User: Which surface of the target does this nanobody cover? The target is a coenzyme Q-binding protein COQ10 START domain-containing protein from an Actinomycetes bacterium.

Target: MAGIEETIDVDVSAGRAYEIWADFPGYTRFVKGVRRLRRDGDELHWEAKAGPKSVEWTARIVAEEPGSRLAWEAPEGPIDTDITFESLGPERTRVVFRERMHDSLPAEVTAALGAAGSRARDDLGRYRELAEGRDPDPLGSQD

Starting nanobody: QVQLQESGGGLVQPGGSLRLSCAASGTTVENADLGWYRQAPGKERELVASILGERFRIYAESVEGRFTISRDNVKNTLYLQMNSLKPEDTAMYYCRDYASGSWGQGTQVTVSS

Advisor: It covers an exposed strand, two nearby loops and the start of a helix. All structures and binding outcomes here are computed predictions, with nothing measured experimentally. Numbering is sequential along each chain, without an antibody scheme.

Binder R57, Y59 and E61 pair backbone to backbone with target E56, S54 and P52. Binder F56, in CDR2, nestles among target V55, W57, L105 and the E76–P78 loop. Binder D33, L52 and Y98 gather around target P106, while binder R55, E64 and R96 form salt bridges with target E43, R35 and E108, respectively.

Each trial is compared with the parent sequence, meaning the best design so far.

User: Does L52N + F56M represent an improvement in predicted binding?

Advisor: No, a regression. In CDR2, N52 keeps the leucine's contact with target V109 but loses P106. Binder M56 occupies the phenylalanine's site without reaching target V55. Reduced nonpolar packing may be the cost, though either edit could be responsible.

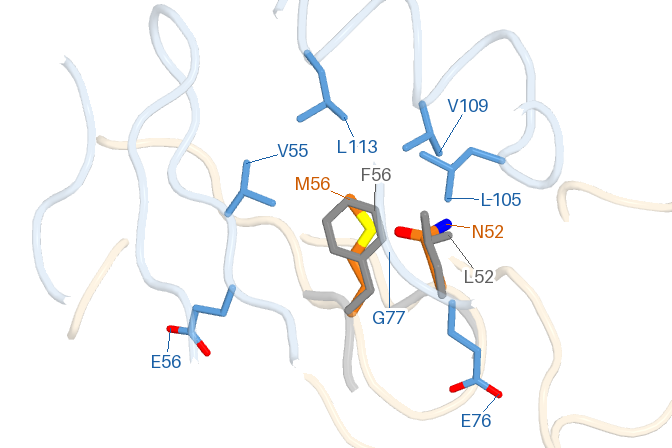
L52N + F56M near target V55, E76, L105 and V109, with old side chains gray, new ones orange and target residues blue. Only one of the repeated predictions is pictured each time, with dashes for its possible hydrogen bonds; the text goes by what most predictions agree on, which may be fewer bonds.

User: Is D33L + F56M predicted to bind less well than the parent sequence?

Advisor: Yes, less well. In CDR1, L33 rests against target P106, as the aspartate does, while binder M56 loses target E76 and L105. Binder Y37 and R55 gain hydrogen bonds to target E108 and T58, but R55 also approaches the like-charged target R60. Lost packing and repulsion may outweigh the gains.

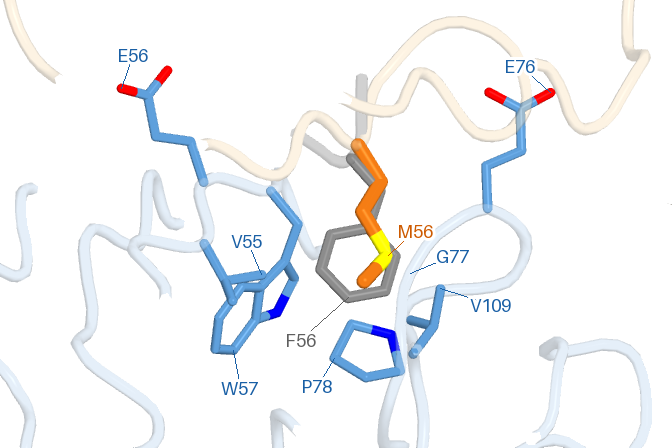
F56M beside target V55, W57, E76 and P78.

User: If E30D + D33L were adopted, would it be worth keeping?

Advisor: No, predicted binding declines with it. CDR1 position 30 has no stable contact with either acid, and position 33 still touches target P106. However, binder L52 loses target P106 and V109, so leucines at 33 and 52 may compete for space.

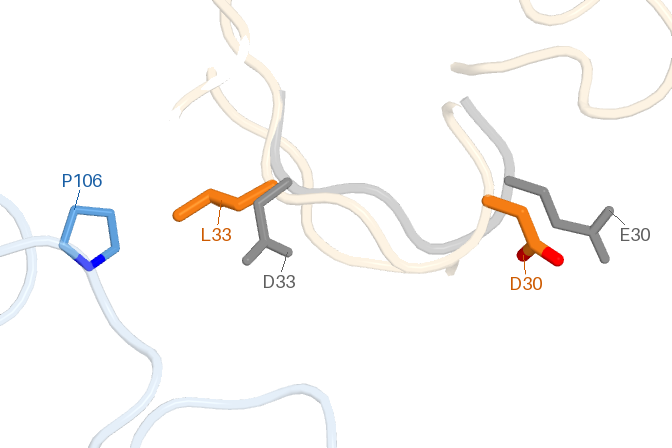
E30D + D33L shown with target P106.

User: Is G53L + R55L expected to bind more tightly than the parent sequence?

Advisor: No, far less tightly, and no reliable binding pose emerges. In the parent's CDR2, G53 grazes target E76, while R55 pairs with target E43, lies against T58 and makes a backbone hydrogen bond with E76. Leucine cannot supply the salt bridge, and replacing glycine may strain the loop.

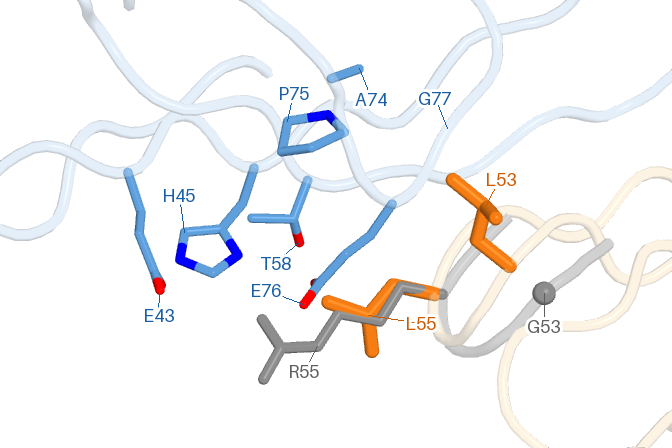
G53L + R55L near target E43, T58 and E76.

User: Does G53S + F56K + R96I improve predicted binding?

Advisor: No, it is a large regression, and the nanobody cannot be placed with confidence. Besides replacing the CDR2 glycine, the edits put a charge where binder F56 meets target V55, W57 and L105, and remove CDR3's salt bridge to target E108. Any of these could hurt.

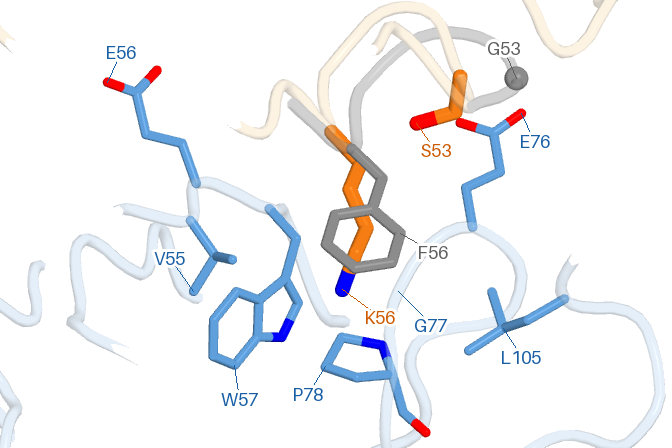
G53S + F56K laid onto the parent's pose, near target V55, W57, E76 and L105.

User: Does G53N + F56Y + Y59H bind less well in the predictions?

Advisor: Yes, far less well, with no dependable pose. Tyrosine adds a hydroxyl to binder F56's largely nonpolar site, and asparagine adds bulk beside target E76. Binder Y59 holds target S54 through its backbone, which histidine could also do, so that contact offers no explanation.

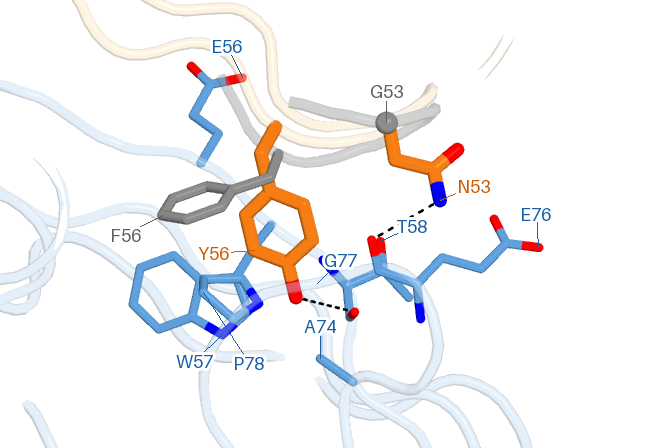
G53N + F56Y beside target W57, E76, G77 and P78.

User: Would F56H + R96E be worth keeping for binding?

Advisor: No, predicted binding declines sharply, leaving the pose uncertain. Histidine is more polar than the phenylalanine lying against target W57 and L105. Glutamate at binder 96 replaces target E108's positive partner with a like charge. Both changes plausibly contribute.

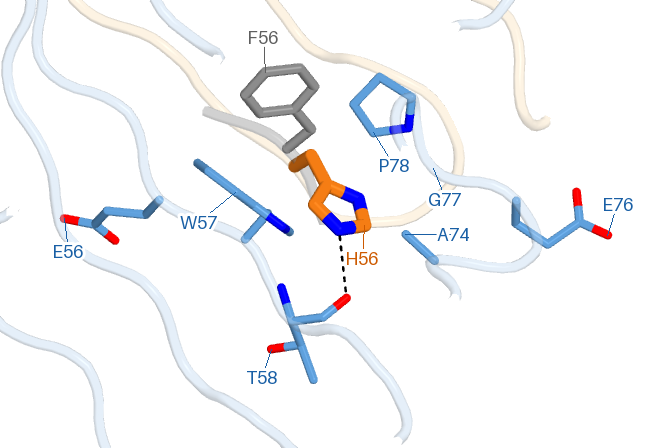
F56H near target W57, E76, G77 and P78.

User: Is G53S + R55I modelled to bind more tightly?

Advisor: No, far less tightly. Binder S53 gains a hydrogen bond to target E76's backbone, binder I55 pairs with target T58's backbone, and binder L47 reaches target K53. Yet the salt bridge to target E43 disappears, as do the backbone hydrogen bonds from binder 54 and 55 to E76. The new contacts apparently cannot compensate.

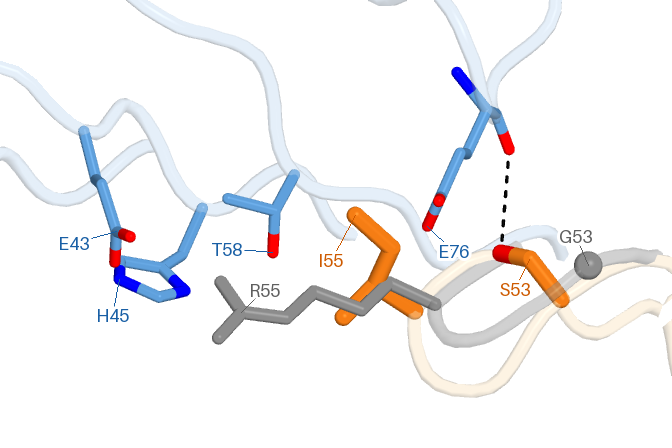
G53S + R55I beside target E43, H45, T58 and E76.

User: Does R57N + I58T represent a predicted improvement?

Advisor: No, a large regression, without a trustworthy pose. In the parent, binder R57 pairs with target E56's backbone, and binder I58 lies against target K53, V55 and L113. Asparagine is less suited to strands and threonine is less hydrophobic, so both pairing and packing may suffer.

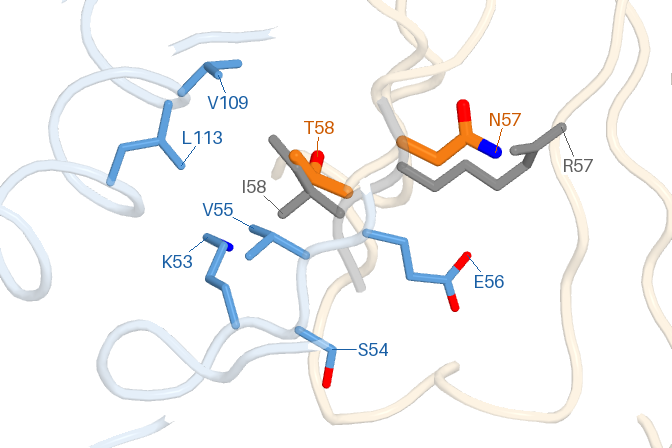
R57N + I58T near target K53, V55, E56 and L113.

User: Is D33L + L52N + F56M expected to bind less well than the parent sequence?

Advisor: No, it is predicted to bind better, and it becomes the parent sequence. Binder L33 now spreads across target S104, L105 and P106, where aspartate touches only P106. Binder N52 trades packing against target P106 and V109 for a hydrogen bond to E76's backbone. Binder M56 retains target V55, W57, G77 and L105.

Framework Y37 and L47 gain target E108 and K53, respectively. Meanwhile binder I58 loses target L113, and binder R96's salt bridge and Y98's packing with target E108 disappear.

Each edit also appears in a losing pair, so they seem to depend on one another. Perhaps replacing L52 frees room for L33.

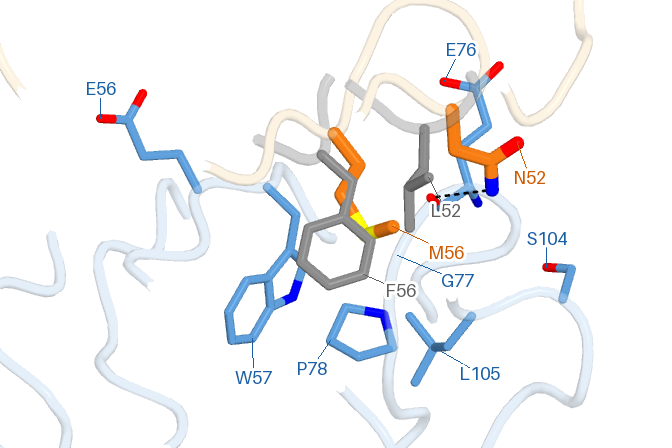
L52N + F56M among target W57, E76, G77, S104 and L105.

User: If E54K + R55Q + I58P were adopted, would it be worth keeping?

Advisor: No, predicted binding falls steeply, and the pose is unresolved. In the parent, binder E54 and R55 hold target E76, R55 also engages target E43 and T58, and binder I58 meets target V55, P106 and V109. Glutamine lacks the charge for E43, while proline may distort the paired strand.

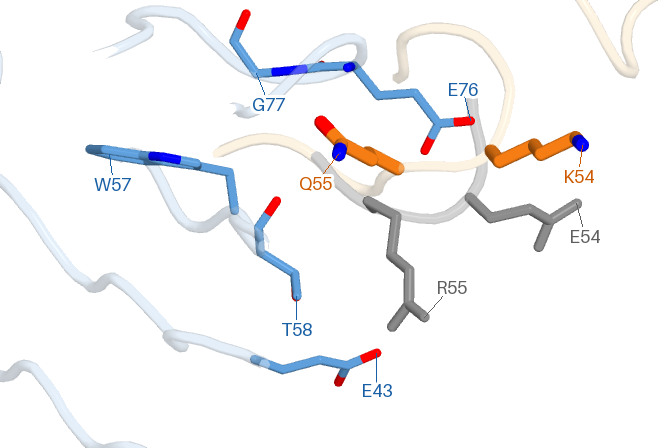
E54K + R55Q overlaid on the parent's pose, near target E43, T58 and E76.

User: Is V29I + A99S predicted to bind more tightly?

Advisor: Yes, more tightly, and both edits join the parent sequence. Neither position 29 in CDR1 nor 99 in CDR3 makes lasting contact before or after, although framework A60 now touches target K53. An indirect effect on loop shape is possible, but the contacts do not settle it.

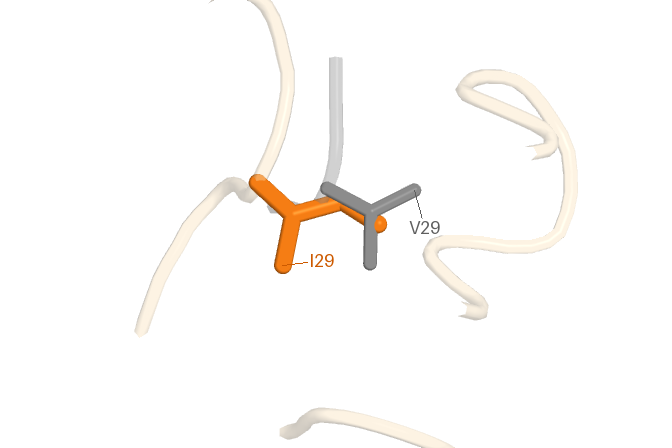
V29I, with no target residue close enough to draw.

User: Does R55I + Y59K improve modelled binding?

Advisor: No, it is a large regression, with no convincing pose. Isoleucine again removes the charge that pairs with target E43. Lysine could preserve binder Y59's backbone bond to target S54, so its share of the loss is unclear.

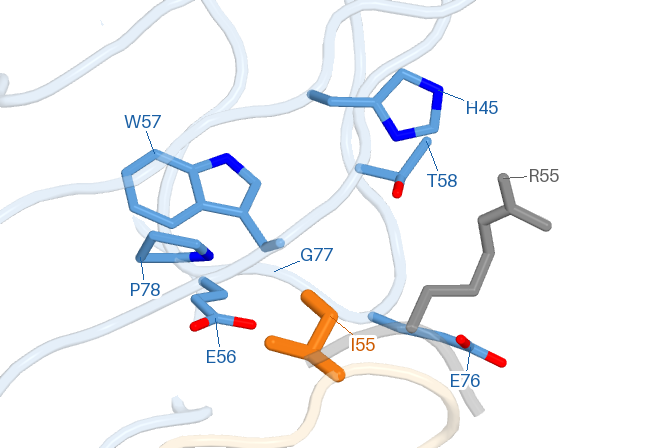
R55I laid onto the parent's pose, near target H45, T58 and E76.

User: Is G53H + R55T predicted to bind less well?

Advisor: Yes, far less well. Binder H53 leans on target E76 more than glycine does, and binder T55 keeps the backbone pairing with target T58. But the salt bridge to target E43 goes, along with the backbone bonds from binder 54 and 55 to target E76. Binder L33 and M56 also lose target S104. Holding T58 appears insufficient.

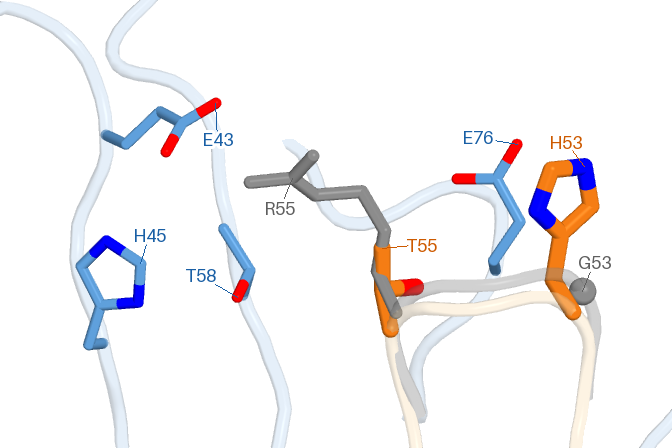
G53H + R55T beside target E43, H45, T58 and E76.

User: Would I58L + Y98I be worth adopting?

Advisor: No, predicted binding declines. Binder L58 keeps target V55 and V109, exchanging P106 for K53 and L105, while I98 in CDR3 still touches target P106. Despite some new contacts elsewhere, binder R55 loses its backbone pairing with target T58, and framework Y37 and L47 stop packing against target E108. The altered side-chain shapes may shift the interface.

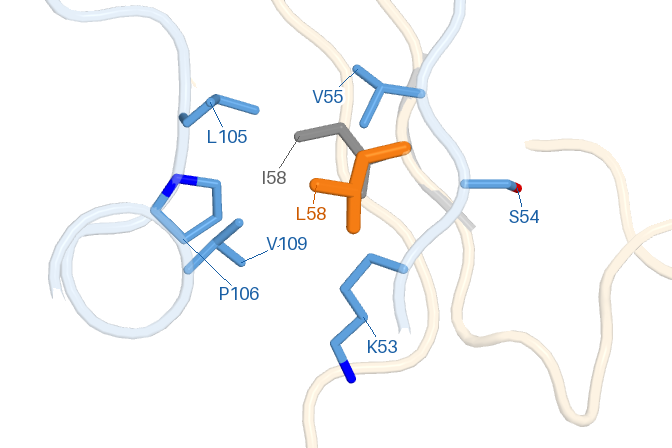
I58L among target K53, V55, L105, P106 and V109.

User: Is I58Y + Y98V expected to bind more tightly?

Advisor: No, far less tightly, and its placement is unreliable. Tyrosine may be too large for binder I58's space between target V55, P106 and V109. Valine may also cover target P106 less well than binder Y98 does.

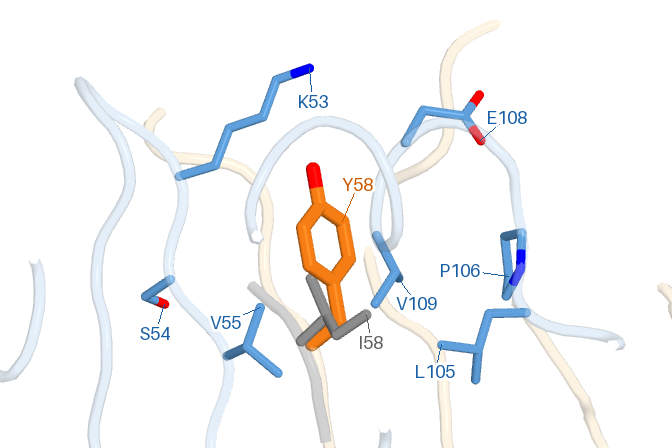
I58Y near target V55, P106, E108 and V109.

User: Does E30D + A32G represent an improvement in predicted binding?

Advisor: Yes, an improvement, and both edits enter the parent sequence. Neither CDR1 position holds the target before or after, and binder L47 loses target E108, so contacts do not explain the gain. Glycine may let the loop settle differently, but its effect is not isolated.

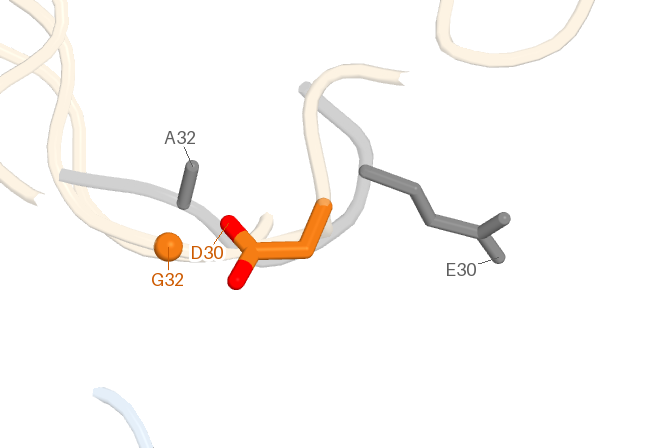
E30D + A32G, with no target residue near enough to show.

User: Does N31G + N52F bind less well in the predictions?

Advisor: Yes, far less well. Both binder asparagines hydrogen-bond to target E76, and neither replacement does. G31 makes no lasting contact, while F52 lies against target E76 and L105. Binder Y98 gains packing with target E108 as Y37 loses it, and binder L33 loses target S104 and L105. This fits the idea that a bulky hydrophobe at 52 competes with L33.

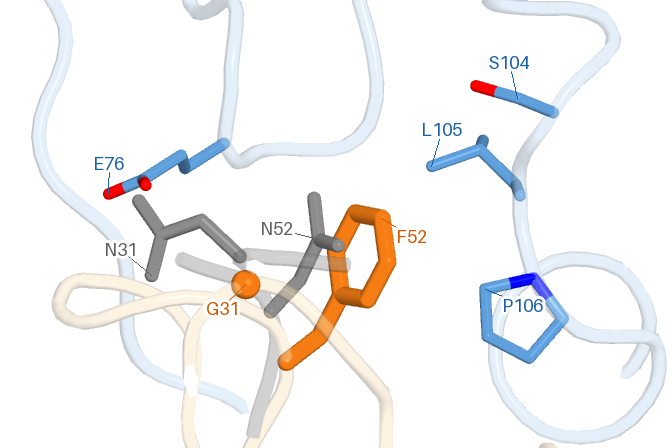
N31G + N52F near target E76, S104, L105 and P106.

User: Which design is best overall?

Advisor: It carries V29I + E30D + A32G + D33L + L52N + F56M + A99S. It is predicted to bind far better than the start, with a confidently modelled interface.

Final sequence: QVQLQESGGGLVQPGGSLRLSCAASGTTIDNGLLGWYRQAPGKERELVASINGERMRIYAESVEGRFTISRDNVKNTLYLQMNSLKPEDTAMYYCRDYSSGSWGQGTQVTVSS

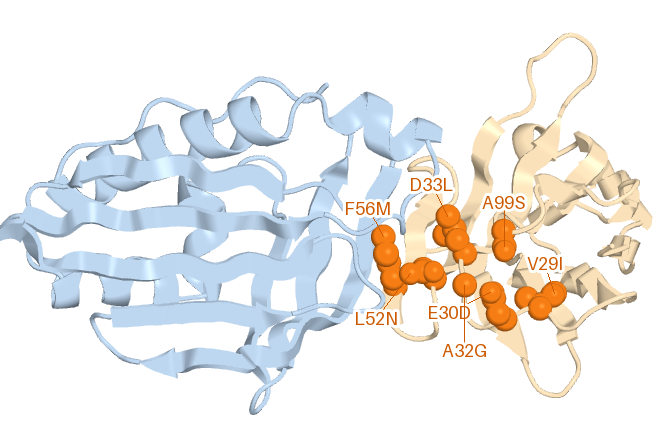
The whole final complex, with the target pale blue, the binder pale orange and side chains that differ from the start as orange spheres.

User: What does this target want from a binder?

Advisor: The predictions favor backbone pairing from binder 55, 57, 59 and 61 along target P52–T58, supported by salt bridges from binder R55, E61 and E64 to target E43, K49 and R35. They favor hydrogen-bond partners for the other target acids: binder N31 and N52 at target E76, and binder Y37 at target E108.

The nonpolar patch around target V55, W57, L105, P106 and V109 suits binder L33, M56, I58 and Y98, with L33, N52 and M56 favored as a set. Small edits outside the contact surface can also help.

The predictions argue against replacing binder G53 or R55, putting polar groups at 56, reshaping I58, or combining L33 with a large hydrophobe at 52. Each warning rests on combined edits, so the blame at any single position remains an inference.